# Designing a minibinder against FKBP1B

This site on the peptidyl-prolyl cis-trans isomerase FKBP1B poses a mixed chemical problem: aromatic and aliphatic side chains sit beside charged ones and exposed loop backbone. A binder has to complement both kinds of surface while paying for the water it displaces.

Target sequence: MGVEIETISPGDGRTFPKKGQICVVHYTGMLQNGKKFDSSRDRNKPFKFRIGKQEVIKGFEEGAAQMSLGQRAKLTCTPDVAYGATGHPGVIPPNATLIFDVELLNLE

The starting design has 72 residues and meets the target mainly through its first helix.

Starting sequence: NEENFSQEDLRNQVFAYMKLVHRYEDRLDDPEGRRKYLRYRREKRKFRRMLRERFGDEAAAEQEAEDEAEDQ

All structures and binding outcomes here are computed, not measured, and may be mistaken. Each round mutates the baseline, meaning the best design so far, and a mutation is carried forward only where stated.

## The first helix and its adjoining loop

Round 1. The binder's His22 lies against target Ser40, Arg43, Lys45, Pro46 and Phe47, hydrogen bonding to Arg43 and the backbone of Lys45 and Pro46. Does His22 to Asn weaken binding?

Prediction: Yes, it does. Asn22 only grazes target Arg43, Lys45 and Phe47. The smaller amide probably cannot reproduce the ring's combination of packing and hydrogen bonding.

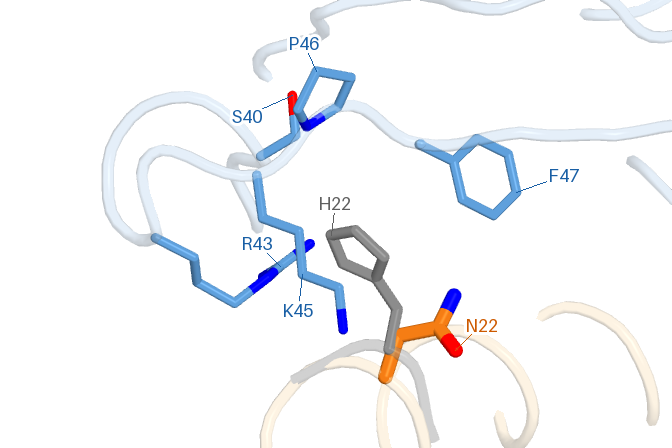
His22 to Asn, with the old side chain gray, the new one orange, and target Ser40, Arg43, Lys45, Pro46 and Phe47 blue. These views use one predicted model apiece and draw its polar contacts as dashes; a bond that most other predictions lack is treated as absent in the text.

Round 2. The binder's Phe15 nestles among target Phe47, Val56, Ile57 and Phe60. What effect does Phe15 to Tyr have on binding?

Prediction: Very unfavourable. No reliable bound arrangement emerges. The added hydroxyl may crowd this nonpolar pocket, or shed its water without finding a partner.

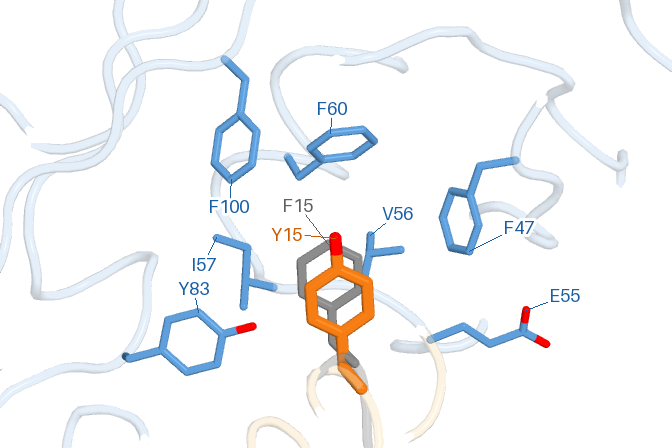
Phe15 to Tyr, with target Phe47, Val56, Ile57 and Phe60.

Round 3. The binder's His22 hydrogen bonds to target Arg43 and the backbone of Lys45 and Pro46. Does His22 to Asp help, hurt or make no difference?

Prediction: It hurts badly, leaving the binder's placement uncertain. Despite the positive charges nearby, a short carboxylate presumably cannot replace a ring that both packs and donates hydrogen bonds.

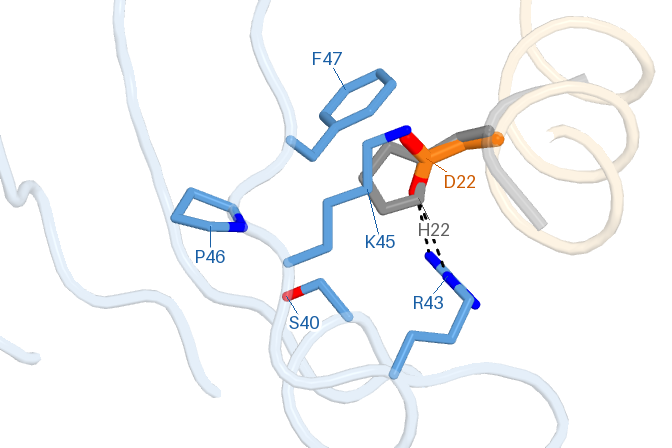
His22 to Asp, with target Arg43, Lys45, Pro46 and Phe47.

Round 4. The binder's Phe15 touches both aromatic and aliphatic target residues: Phe47, Phe60, Val56 and Ile57. Does the Phe15 to Leu variant outperform the baseline?

Prediction: No, it falls far short, with no dependable docking position. Leucine is also hydrophobic, so the pocket seems to need phenylalanine's size or flat shape as well.

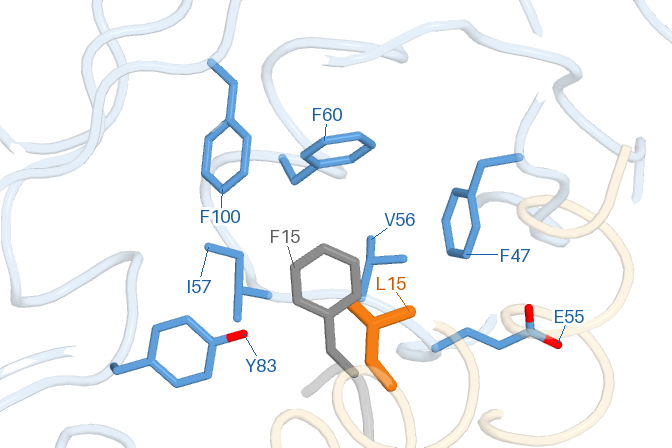
Phe15 to Leu, overlaid on the baseline's pose, with target Phe47, Val56, Ile57 and Phe60.

Round 5. In the loop after the first helix, the binder's Asp26 rests against target Lys45 and forms a salt bridge with it. Is complex formation favoured by Asp26 to Tyr?

Prediction: Strongly disfavoured. The complex cannot be modelled with confidence. Losing the charge pair is a plausible cause, though the ring's bulk could also contribute.

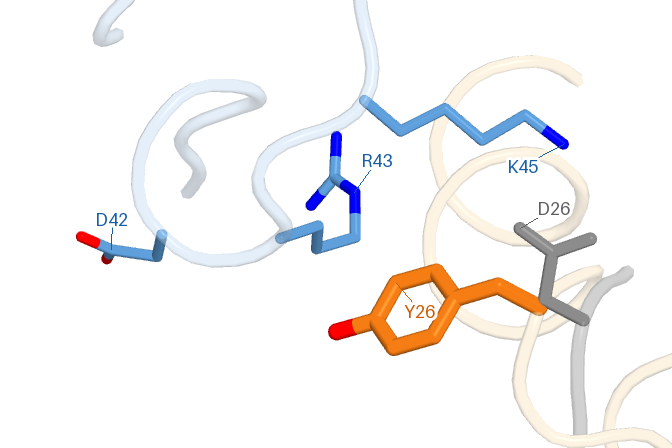
Asp26 to Tyr, with target Asp42, Arg43 and Lys45.

Round 6. Val14, in the binder's first helix, makes no lasting contact with the target. Is Val14 to Leu favourable or unfavourable for binding?

Prediction: Unfavourable. Leu14 makes no lasting contact either. Binder Glu66 is no longer near the like charge of target Glu55, which should if anything help, so the contacts do not explain the result.

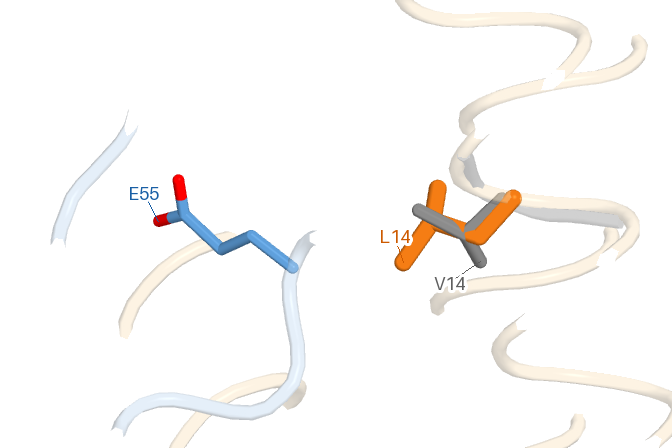
Val14 to Leu, with target Glu55.

Round 7. The binder's Met18 leans on target Phe47 and Glu55. Does Met18 to Lys weaken binding?

Prediction: Yes, severely, and no trustworthy bound structure results. Lysine could in principle pair with target Glu55, but covering Phe47 with an uncharged side chain appears to matter more.

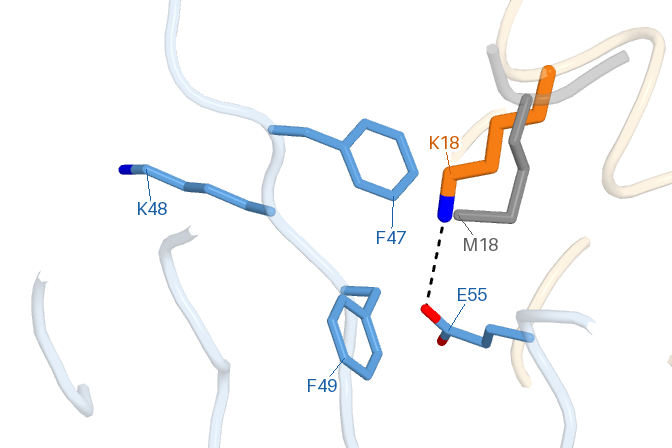
Met18 to Lys, with target Phe47, Lys48, Phe49 and Glu55.

## The target's Tyr83 loop and the start of the binder's helix

Round 8. Ala16, in the binder's first helix, touches target Tyr83 and His88. How does Ala16 to Phe affect binding?

Prediction: Favourably, and the mutation joins the baseline. Phe16 keeps both contacts and also reaches target Val91. Its ring probably covers loop surface that a methyl group leaves open.

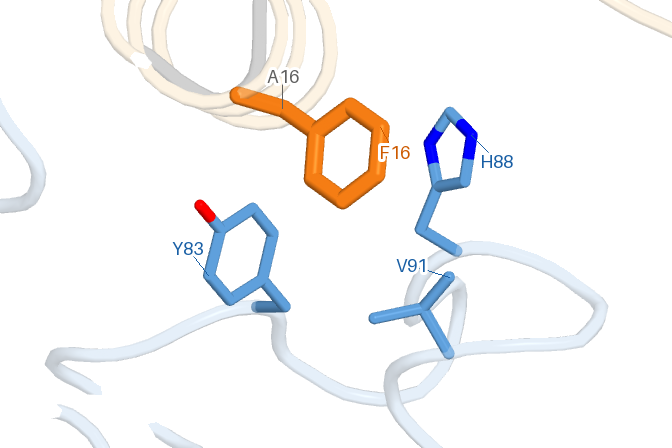
Ala16 to Phe, with target Tyr83, His88 and Val91.

Round 9. Gln7, early in the binder's first helix, has no persistent partner on the target. Is Gln7 to Glu helpful, harmful or neutral?

Prediction: Harmful. Glu7 also lacks a partner, so direct contacts offer no explanation for the cost of this added charge.

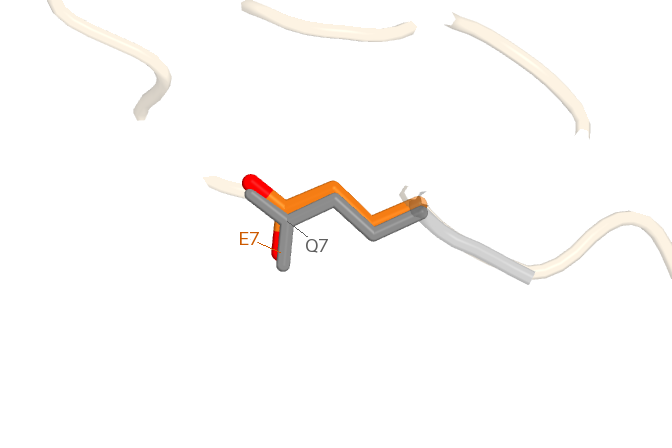
Gln7 to Glu, with no target residue near enough to draw.

Round 10. The binder's Phe16 sits against target Tyr83, His88 and Val91. Does the Phe16 to Tyr variant bind better than the baseline?

Prediction: No, it underperforms. Tyr16 touches the same residues, while the backbone of binder His22 loses a hydrogen bond to target Lys45. The hydroxyl may be costly to bury, or may nudge the helix.

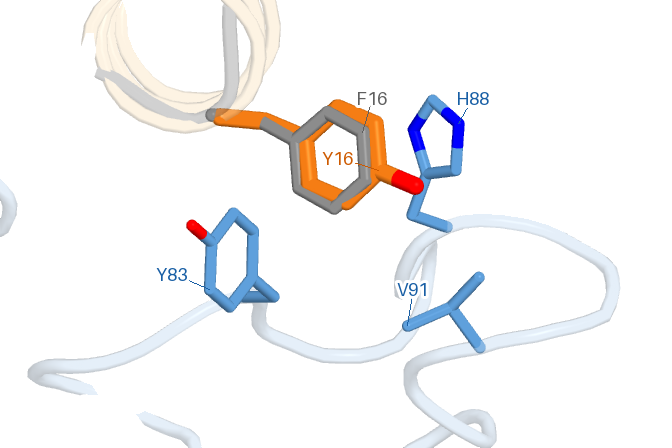
Phe16 to Tyr, with target Tyr83, His88 and Val91.

## Around the target's Phe47 and Glu55

Round 11. Lys19, in the binder's first helix, lies along target Tyr27, Asp38 and Phe47 and hydrogen bonds to Tyr83. Does Lys19 to Gln favour or disfavour complex formation?

Prediction: It strongly disfavours it. Gln19 merely brushes target Tyr27, Asp38 and Phe47. Binder Phe15 gains target Gln54 but loses Phe47 and Phe60, and binder Asn12 loses target Ile57. A shorter, polar amide seems to fill this aromatic neighbourhood poorly, unsettling nearby packing.

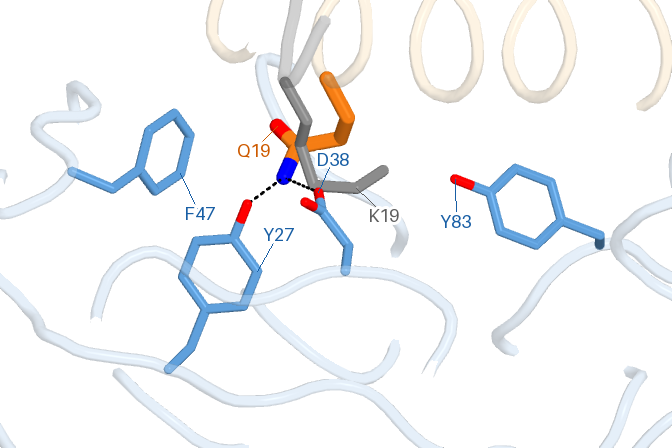
Lys19 to Gln, with target Tyr27, Asp38, Phe47 and Tyr83.

Round 12. The binder's His22 contacts target Arg43, Lys45, Pro46 and Phe47, hydrogen bonding to all but Phe47. With Phe16 now in the binder, is His22 to Asn favourable?

Prediction: Unfavourable again. Asn22 keeps a hydrogen bond to target Arg43, another from its own backbone to Lys45, and contact with Phe47. The ring's wider packing and its bonds to the target backbone disappear, which likely explains the decline.

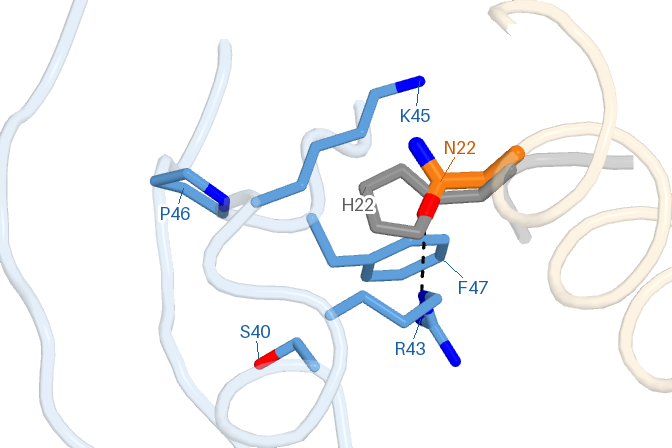
His22 to Asn, with target Ser40, Arg43, Lys45, Pro46 and Phe47.

Round 13. Ala59, in the binder's third helix, only skims target Lys53 and Gln54. Does Ala59 to Tyr weaken binding?

Prediction: No, it strengthens it, and Tyr59 is kept. It packs against target Lys53 and Glu55 and hydrogen bonds to Glu55. This longer reach apparently outweighs the losses: binder Glu62 and Gln63 give up a salt bridge and a hydrogen bond, respectively, with target Lys53, and binder Phe15 parts from target Phe60.

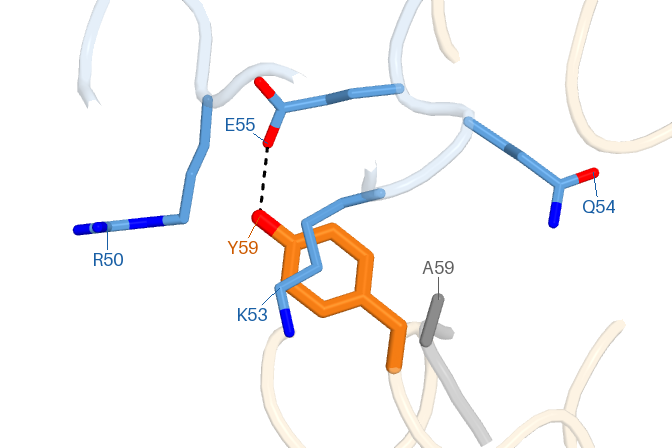
Ala59 to Tyr, with target Arg50, Lys53, Gln54 and Glu55.

## The aromatic pocket and its rim

Round 14. Arg23, in the binder's first helix, forms a salt bridge with target Asp38, hydrogen bonds to the Phe37 backbone and lies against the like-charged Arg43. What does Arg23 to Gln do to binding?

Prediction: Binding suffers greatly. Gln23 retains only the contact with target Arg43. Any relief from repulsion seems small beside the lost salt bridge and hydrogen bond.

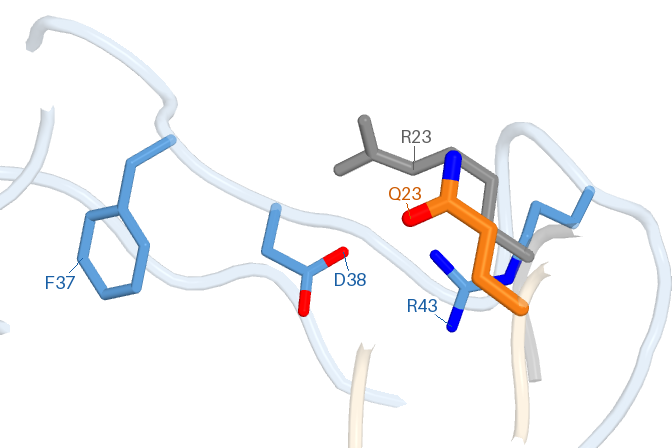
Arg23 to Gln, with target Phe37, Asp38 and Arg43.

Round 15. The binder's Phe16 covers target Tyr83, His88 and Val91. Does Phe16 to Ser help, hurt or leave binding unchanged?

Prediction: It hurts greatly. Ser16 hydrogen bonds to target Tyr83, but the ring's packing is gone. Binder Phe5 and Gln13 lose contacts with target Thr86 and Gly87, while binder Gln7 and Arg11 make new ones around target Gln54, Val56 and Lys58. Without the ring's support, the helix probably shifts.

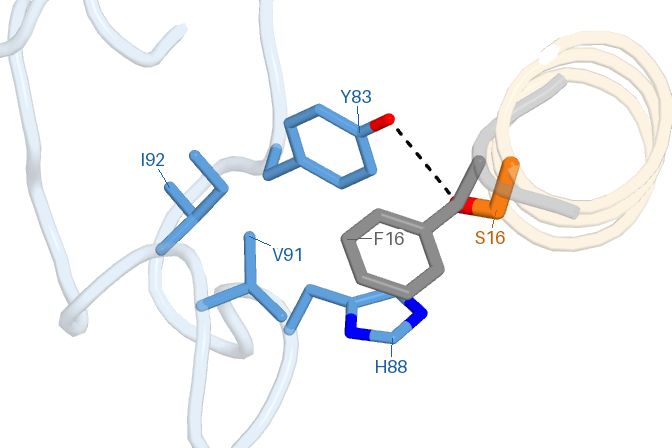
Phe16 to Ser, with target Tyr83, His88, Val91 and Ile92.

Round 16. The binder's Lys19 touches target Tyr27, Asp38 and Phe47, with a hydrogen bond to Tyr83. Does the Lys19 to Met variant outperform the baseline?

Prediction: Yes, by a wide margin, and it becomes the baseline. Met19 settles against target Tyr27 and Phe37. Binder Phe15 regains target Phe60, and the backbones of binder Asn12 and Phe16 hydrogen bond to target Tyr83, although that of binder His22 loses its bond to target Lys45. Glutamine also removed the charge, so the gain likely depends on a long, nonpolar chain suiting these aromatic neighbours.

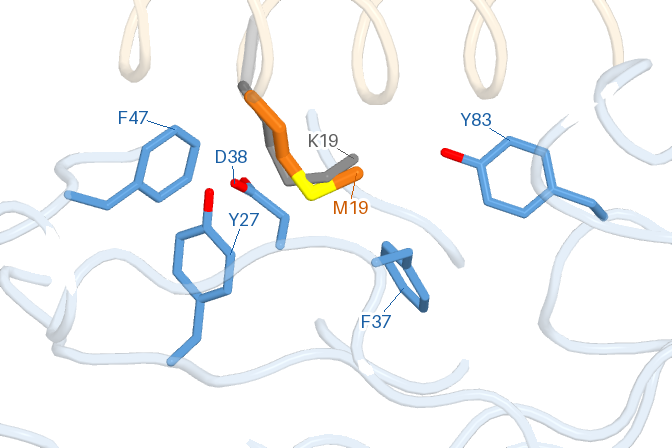
Lys19 to Met, with target Tyr27, Phe37, Asp38, Phe47 and Tyr83.

Round 17. The binder's Phe15 is again flanked by target Phe47, Val56, Ile57 and Phe60. Is complex formation favoured or disfavoured by Phe15 to Lys?

Prediction: Heavily disfavoured. Lys15 touches target Gln54, Val56 and Ile57 and hydrogen bonds to Gln54 and the Val56 backbone, but misses the aromatic rings. Binder Arg11 and Asn12 also lose contacts. Gains elsewhere, including a salt bridge from binder Glu66 to target Arg50, apparently cannot offset the lost pocket packing.

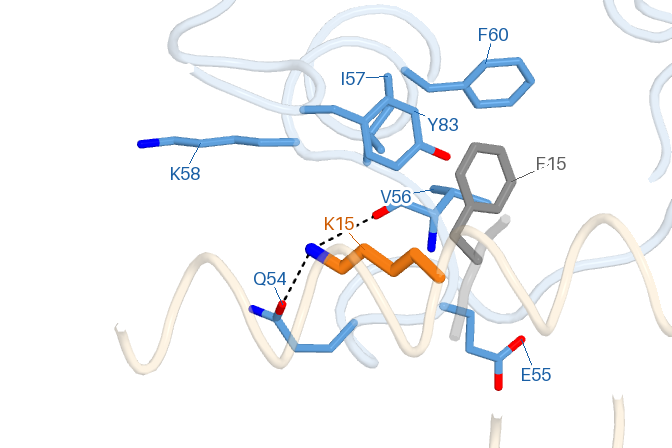
Phe15 to Lys, with target Gln54, Val56, Ile57 and Phe60.

## The whole interface

The best design combines Ala16 to Phe, Ala59 to Tyr and Lys19 to Met. It is predicted to bind far better than the start, with a confidently modelled interface.

Final sequence: NEENFSQEDLRNQVFFYMMLVHRYEDRLDDPEGRRKYLRYRREKRKFRRMLRERFGDEYAAEQEAEDEAEDQ

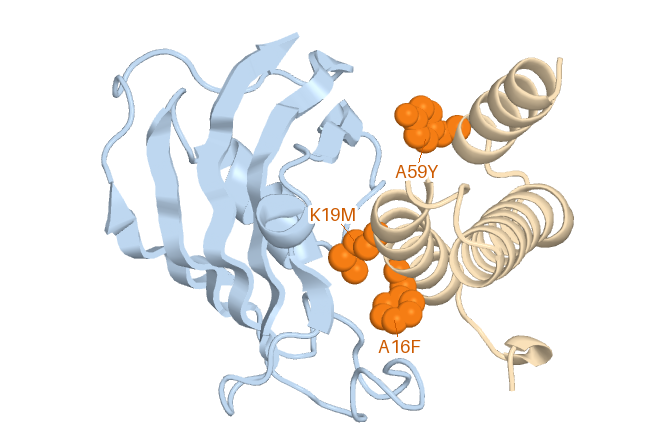
The final complex, with the target pale blue, the binder pale orange and the mutated side chains as orange spheres.

The predictions favour a nonpolar core on the binder's first helix: Phe15 in the pocket around target Val56 and Ile57, Phe16 against the target's Tyr83 loop, Met18 on target Phe47, and Met19 beside target Tyr27 and Phe37.

Around that core, they favour specific polar partners. Binder His22 bonds to the target backbone, binder Arg23 and Asp26 pair with target Asp38 and Lys45 respectively, and binder Tyr59 reaches target Glu55.

They argue against shrinking the core's rings, adding hydroxyls or charges to the core, and replacing those polar partners. Even binder Gln7 and Val14, which lack steady target contacts, should not be assumed free to change.